The starting design is a nanobody that sits against several short strands and their flanking loops on a zinc finger CHC2-type domain-containing protein from Alphaproteobacteria. Every structure here, and every gain, loss or tie, is an estimate from computation and has not been measured.

Target: MTNPAETLKRSLSPERYYTKTLKGCFGKPTRQGWHMWEGLCPFHADTRPGSFVVNKATGAFKCFSCGEQGGDIITFHMKANHVGFLGALKELKGGL

Starting nanobody: EVQLVESGGGLVQAGGSLRLSCVASGIDIEDSALAWYRQPPGNERDWVATILGDDISLADSVKGRFTVSRDNAKNTLYLQMNSLEPEDTATYYCWDLEDMIWGQGTLVTVSS

The two are predicted to dock like this:
């Protein structure tokens, strides 16, 4: 059986998700698709850009300041919206 | 194989300066996400600074005193530390986000 999370990840663009979900924009890329987010970290009371990085290809993320991290936009969505895995899948399927 | 080698640590008096180096091999630092961390004695590693492409970010505790730069021809990341305080005493590590590789660390001791 096809994994529903993998099916959803193939149909969703991390670039579109982060652009629609966060204030700010992607900085310049690294060789493996990491960008400094030119905007604030959504997970702590951040006051200026620079602590939060995202991978445009995989959707992975990390905040160097508060330590929040994850491997994809599903995990991001779960943490940012305080929802479980199935709830995140439902919300992401419903669009941004 | 990716390797990071830190150097430049040592003993310095409060108010002094040091420049740390992190020489990379197996990657080009120009296109990499690299960070400086420090581990004070008996404590966890704390983030100090990140360079990602041309973008640089510093922790609030070191802003205005520390700067980051790189020399792409030498494949070396630098941490310039000025106005050092005893609280800056730590082992400083270079870290590669993309390969999840740490350097061996270089000890900085700031005496009052």
């Amino acid at each position: 059986m096809t994994n529903p999370a993998e099916t959803l990840k193939r149909s969703l663009s991390p670039e579109r998700y982060y652009t629609k979900t966060l204030k700010g924009c992607f900085g310049k890329p690294t060789r493996q698709g990491w960008h400094m987010w030119e905007g604030l970290c959504p997970f702590h009371a951040d006051t200026r850009p620079g602590s939060f990085v995202v991978n445009k290809a995989t959707g992975a993320f990390k905040c160097f300041s508060c330590g929040e991290q994850g491997g994809d936009i599903i995990t991001f969505h779960m943490k940012a919206n305080h929802v479980g895995f199935l709830g995140a899948l439902k919300e992401l399927k419903g669009g941004l | 194989e990716v390797q990071l080698v830190e150097s430049g640590g040592g003993l310095v008096q409060a108010g002094g300066s040091l420049r740390l180096s992190c020489v990379a091999s197996g990657i080009d630092i120009e296109d990499s996400a690299l960070a400086w961390y420090r581990q004070p004695p008996g404590n966890e590693r704390d983030w100090v600074a990140t360079i990602l492409g041309d973008d640089i970010s510093l922790a609030d505790s070191v802003k205005g005193r520390f700067t980051v730069s790189r020399d792409n021809a030498k494949n070396t990341l630098y941490l310039q530390m000025n106005s050092l305080e005893p609280e800056d005493t730590a082992t400083y590590y270079c870290w590669d986000l993309e390969d999840m590789i740490w350097g061996q660390g270089t000890l900085v001791t700031v005496s009052s």

Numbering runs sequentially along each chain, without an antibody scheme. The binder's A35, W47, T50 and W95 gather around the target's F64, while its L52 in CDR2 lies against the target's T30, W34, H35, M36 and V53. In CDR3, L97 rests on the target's W34, and E98 and D99 form salt bridges with the target's R31, which CDR1 also meets. Each variant is compared with the baseline, the best design up to that point, and all swaps are in the binder.

The first variant combines I27T, I56E and L97R, and it ranks lower. The nanobody takes a different pose, with R97 paired with the target's E91 where leucine lay against its W34. T27 lacks the isoleucine's contact with the target's R31, and position 56 has no lasting partner either way. The new salt bridge may be poor compensation for lost hydrophobic contact, though no single swap can be blamed.

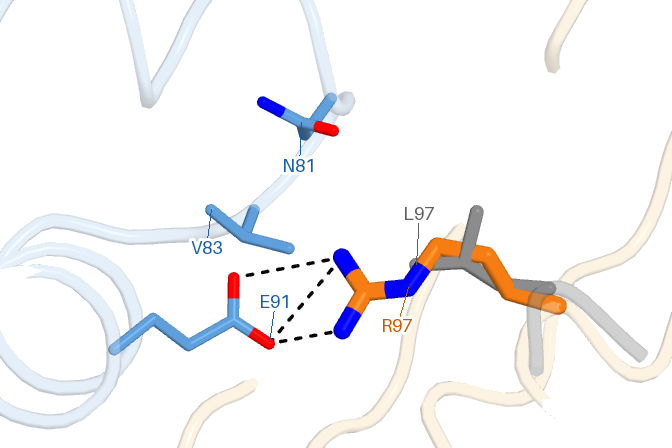
L97R near the target's N81, V83 and E91, with the old binder laid onto the new pose; in close-ups the old side chain is gray, the new one orange and target residues blue. These views use one predicted model apiece and draw its polar contacts as dashes; the text follows the consensus of the predictions, so the two can differ.

With D99Y, predicted affinity is higher. The aspartate's salt bridge to the target's R31 gives way to a light touch between tyrosine and the target's Q32. Elsewhere the binder's D31 gains a salt bridge to that arginine and L97 reaches the target's F64, while I27, S32 and E98 lose contacts along the target's T30–R31 loop. Since the tyrosine touches so little, the benefit may come from this rearrangement. D99Y enters the baseline.

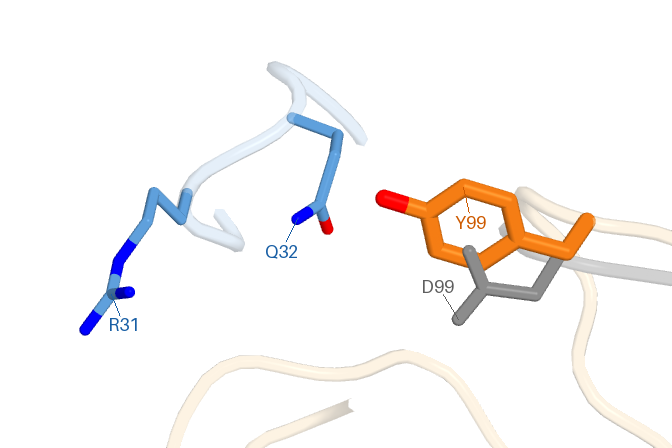
D99Y beside the target's R31 and Q32.

Pairing T50F with E98Q gives a far poorer predicted binder. In the baseline, T50 sits against the target's F64, and E98 lies along its Q32 and hydrogen-bonds to its W34. The variant cannot be placed reliably, so there are no new contacts to read. Glutamine keeps glutamate's shape, which makes the bulky ring the more suspect change.

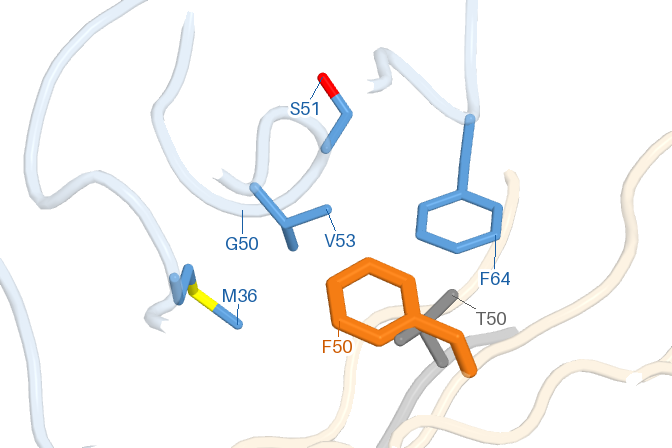
T50F among the target's M36, G50, S51, V53 and F64.

The modelled interface deteriorates with D28Y and S32P. The binder's D28 has a salt bridge to the target's R31, which an uncharged tyrosine merely brushes. Proline, like serine, only grazes the target's T30. A few contacts form elsewhere, but the binder's D54 loses its salt bridge to the target's K28, and E98 its hydrogen bond to the target's W34. Lost charge pairing or a stiffened CDR1 could be responsible.

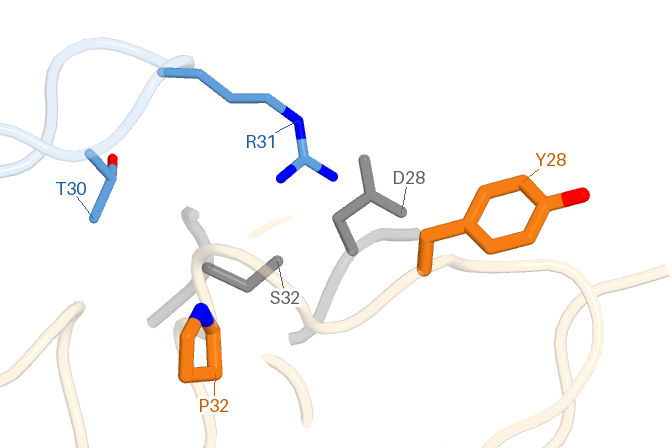
D28Y and S32P with the target's T30 and R31.

S57A leaves the ranking essentially unchanged. Serine touches the target's M36 and G50 and hydrogen-bonds to the G50 backbone, whereas alanine keeps only the contact with G50. The hydroxyl seems dispensable, perhaps because water serves that backbone about as well. The baseline keeps serine.

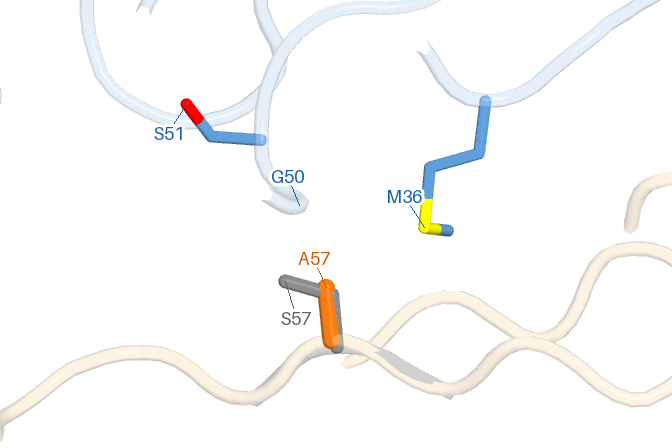
S57A next to the target's M36, G50 and S51.

S32N is predicted to destabilize the complex. Serine skims the target's T30, and asparagine skims both T30 and the target's Q32. Such faint contacts do not explain the loss.

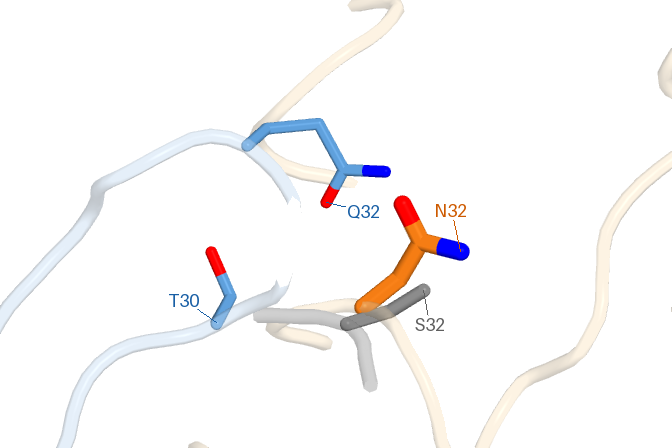
S32N near the target's T30 and Q32.

A variant carrying T50Y and S57A ranks far lower. No dependable pose emerges, leaving it unclear what replaces threonine's contact with the target's F64. Because S57A alone is neutral on this baseline, the tyrosine is the likely cause, possibly by crowding the space beside the target's ring.

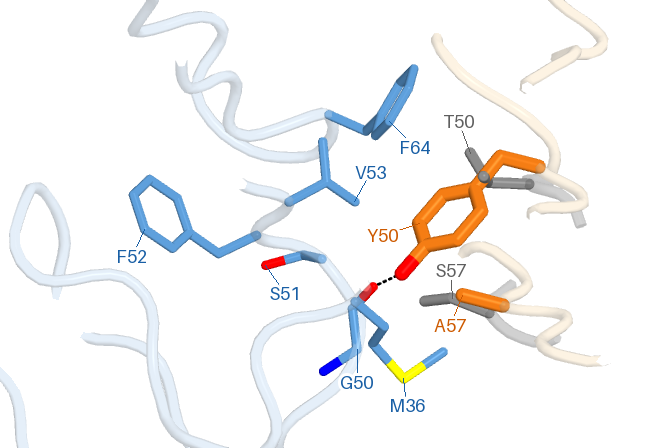
T50Y and S57A with the target's M36, G50, S51, F52, V53 and F64.

With L52I and S57A, predicted affinity is about level. Isoleucine keeps leucine's contacts with the target's H35, M36 and V53 but lets go of its T30 and W34, and alanine lies against its M36 and G50. Additions elsewhere, including the binder's Y37 against the target's F64, may make up the difference. Neither swap is carried forward.

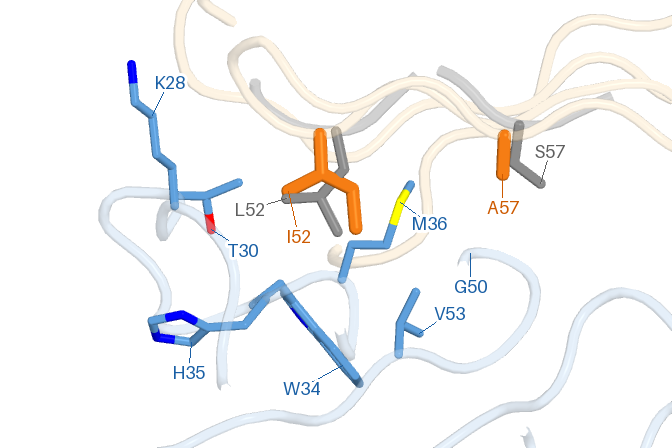
L52I and S57A against the target's K28, T30, W34, H35, M36, G50 and V53.

Together, T50R, S57F and L97K are predicted to destabilize the complex severely. The variant has no trustworthy placement. Long cationic side chains replace T50, which touches the target's F64, and L97, which touches both its W34 and F64, while a ring replaces the small serine by its G50. Charge against aromatic surface and near the target's K62 may be unfavorable, as may the added bulk, but the effects cannot be separated.

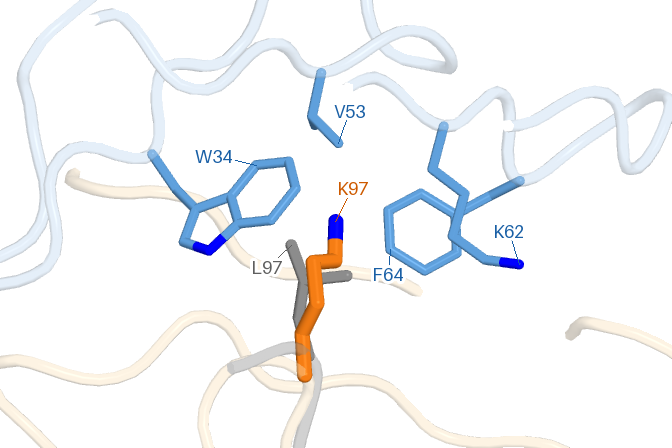
L97K, with the variant laid onto the earlier design's pose, near the target's W34, V53, K62 and F64.

L97F on its own makes a much poorer predicted binder. Leucine fits against the target's W34 and F64, while with phenylalanine the binding arrangement is uncertain. Both side chains are hydrophobic, so shape probably matters here, and a rigid ring may not fit where a branched aliphatic group does.

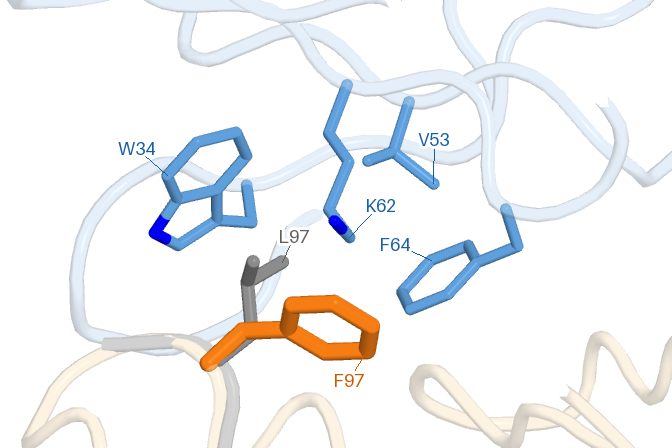
L97F, with the variant laid onto the earlier design's pose, beside the target's W34, V53, K62 and F64.

Predicted affinity is far lower with D28K. The swap puts a positive charge where aspartate pairs with the target's R31, and no convincing pose remains. Turning attraction into repulsion is the natural explanation, and it fits the smaller loss in the variant with an uncharged tyrosine here.

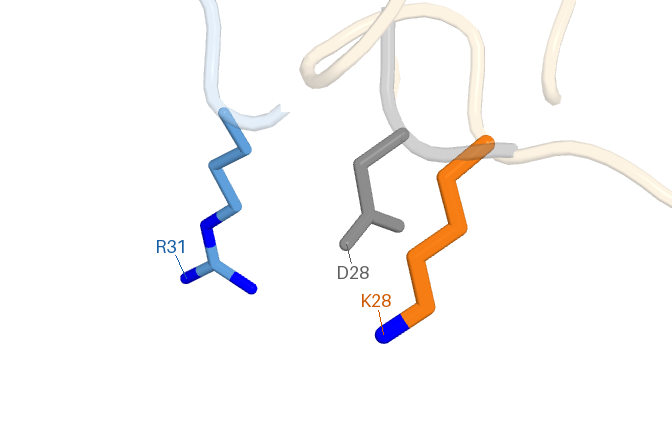
D28K and the target's R31.

With A33V, S57A and E98Q, the modelled interface improves. The binder's A33 only grazes the target's T30, but valine reaches its W34 and F64. Q98 keeps glutamate's contact with the target's Q32 and the hydrogen bond to its W34, and A57 stays against its G50. The binder's D54 loses its salt bridge to the target's K28, and L97 leaves the target's F64. Better filling of the aromatic patch by valine is a plausible reason for the gain, though no variant isolates it. All three swaps join the baseline.

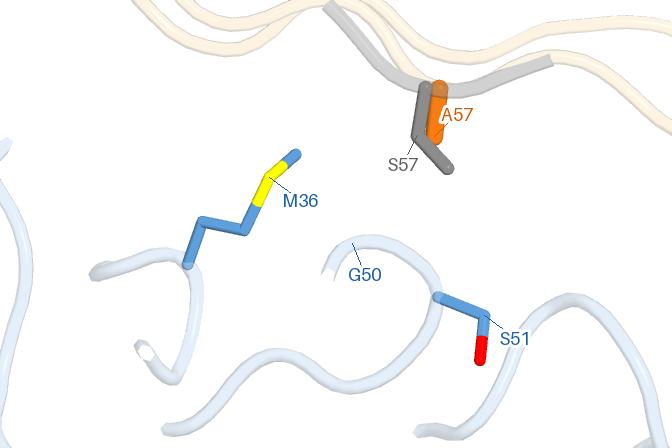
S57A beside the target's M36, G50 and S51.

The variant with W95E and Q98A ranks far lower. It cannot be positioned with any certainty. Tryptophan offers a broad surface to the target's K62 and F64, which glutamate cannot match even if it could pair with the lysine. Alanine cannot make glutamine's hydrogen bond to the target's W34. Either loss, or both, may account for the drop.

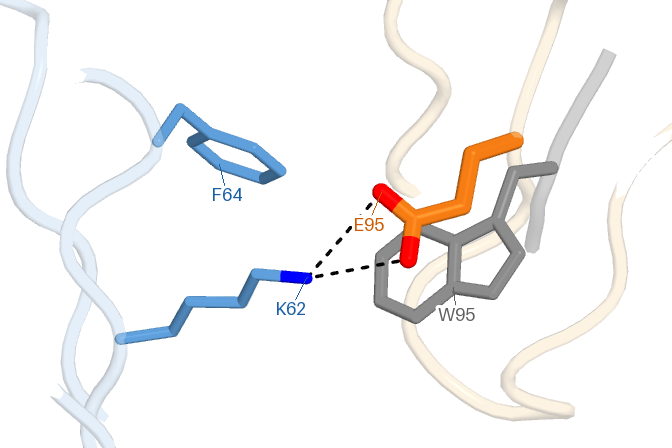
W95E by the target's K62 and F64.

L52I, now alone, makes no real difference to predicted affinity. Isoleucine retains leucine's contacts with the target's T30, W34, H35 and M36, missing only its V53. This patch appears to accept either branched hydrophobic side chain. Leucine stays in the baseline.

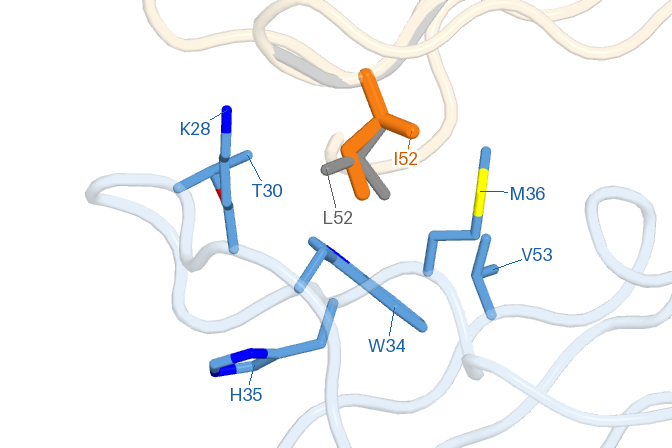
L52I with the target's K28, T30, W34, H35, M36 and V53.

Combining D31H, T50F and D54E yields a poorer predicted binder. H31 hydrogen-bonds to the target's R31 but lacks aspartate's salt bridge. E54 loses even the faint touch with the target's K28, and the binder's A57 leaves the target's G50. This time F50 is accommodated, reaching the target's M36, S51 and V53 as well as F64. A ring here is therefore possible, but its wider contact does not rescue this combination.

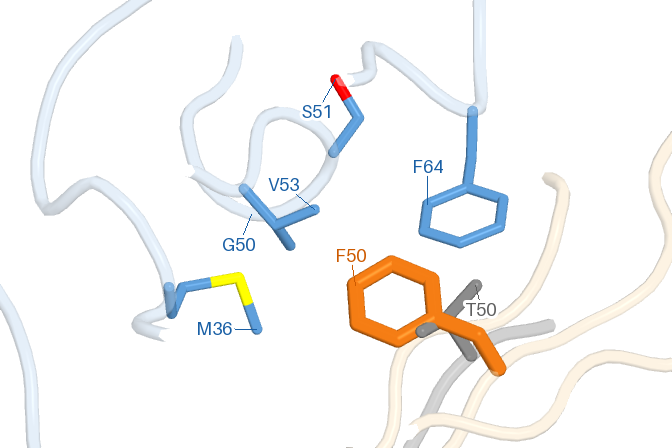
T50F with the target's M36, G50, S51, V53 and F64.

The modelled interface deteriorates sharply with S32A, L52N and D55Y. No reliable pose is found. In the baseline, S32 only skims the target's T30 and Q32, and D55 touches its M36 near the like-charged E38. L52 covers much more, so a polar asparagine against the target's W34, M36 and V53 is a likely liability, although the other swaps may contribute.

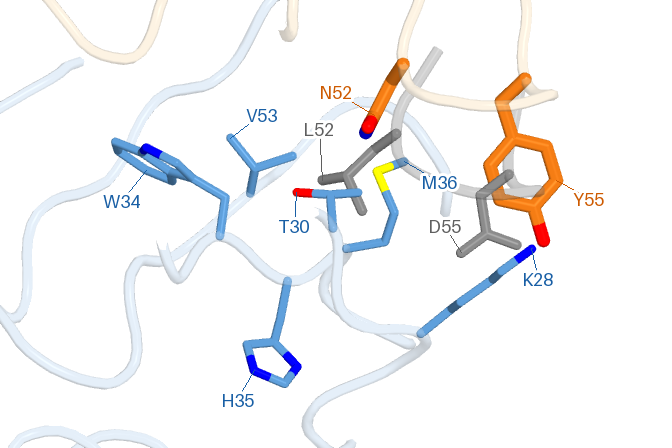
L52N and D55Y near the target's K28, T30, W34, H35, M36 and V53.

V33I ranks much lower. Isoleucine keeps valine's contacts with the target's W34 and F64 and adds its T30, but the binder's L52 loses contact with the target's W34 and V53. One extra carbon seems to overfill the site and push a neighbor out of place.

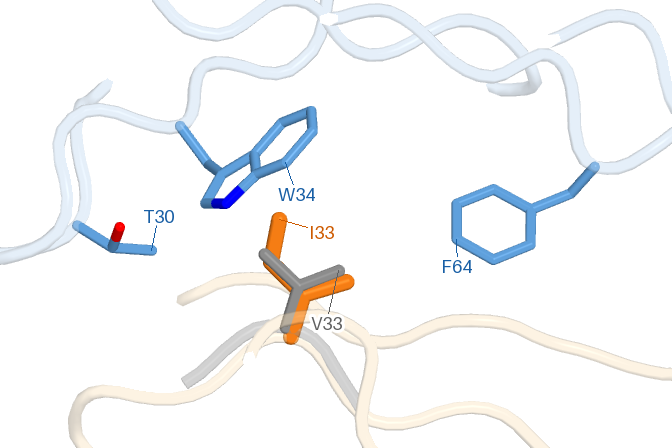
V33I among the target's T30, W34 and F64.

With T50S and Q98H, predicted affinity is lower. Serine still meets the target's F64, and histidine preserves the contact with its Q32 and the hydrogen bond to its W34. The unchanged partners offer no explanation, though the loss of threonine's methyl group or the stiffer histidine could loosen the fit.

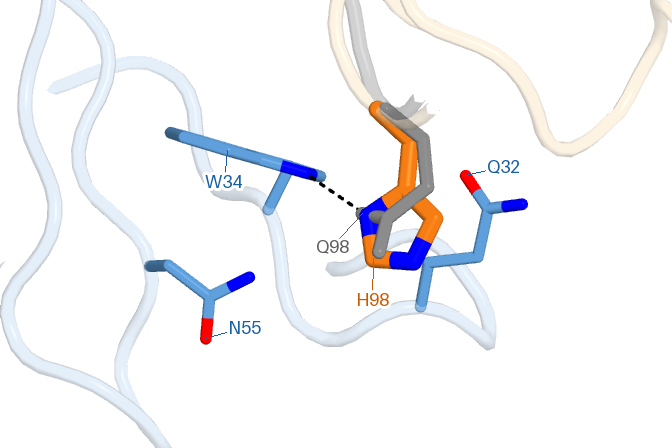
Q98H beside the target's Q32, W34 and N55.

G53N with D55G is predicted to stabilize the complex. The binder's G53 has no persistent partner, whereas asparagine hydrogen-bonds to the backbone of the target's K28 and P29. G55 keeps only a trace of aspartate's contact with the target's M36, but it removes a negative charge near the target's E38. New hydrogen bonding and relieved repulsion could both help, and their shares are unknown. Both swaps are carried forward.

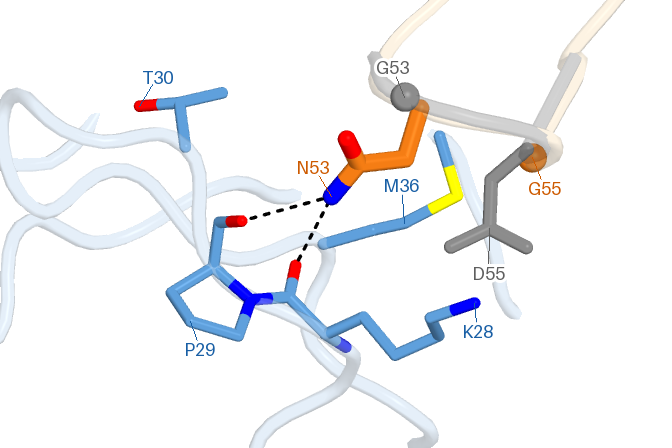
G53N and D55G with the target's K28, P29, T30 and M36.

This variant is the best overall, carrying A33V, G53N, D55G, S57A, E98Q and D99Y. It ranks far higher than the starting design, and its predicted interface is of moderate confidence.

Final nanobody: EVQLVESGGGLVQAGGSLRLSCVASGIDIEDSVLAWYRQPPGNERDWVATILNDGIALADSVKGRFTVSRDNAKNTLYLQMNSLEPEDTATYYCWDLQYMIWGQGTLVTVSS

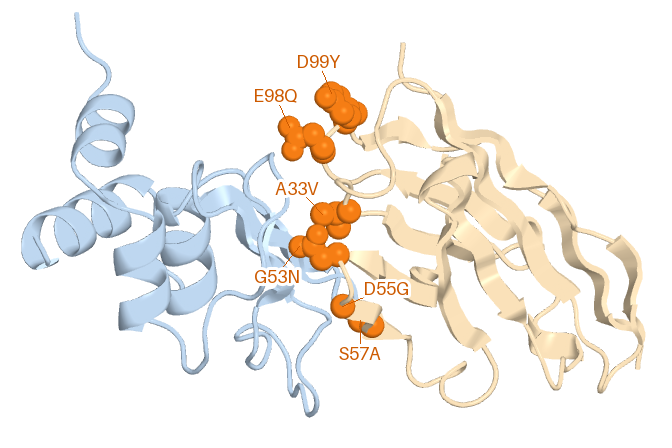
The whole final complex, with the target pale blue, the binder pale orange and the side chains that differ from the start as orange spheres.

The predictions favor a closely fitted, largely hydrophobic surface over the target's W34, M36, V53 and F64. On the binder, that means valine at 33, leucine at 97 and leucine or isoleucine at 52, with A35, W47, T50 and W95 surrounding the target's F64. Size matters, since isoleucine at 33 and phenylalanine at 97 each cause a large predicted loss alone. Every variant that replaces T50 or W95 also ranks lower, though always with other swaps present.

Around this core, the predictions favor acidic residues at binder positions 28 and 31 facing the target's R31, and a hydrogen-bonding side chain such as glutamine at 98 for the target's W34. Tyrosine is preferred to aspartate at 99, so not every acid near that arginine is useful. Asparagine at 53, reaching the backbone of the target's K28 and P29, is favored together with glycine at 55, near the target's E38. Serine remains the choice at 32, and either serine or alanine serves at 57. The changes to avoid are a positive charge facing the target's R31, extra bulk in the core and, more tentatively, charged or polar replacements for the binder's L52, W95 and L97.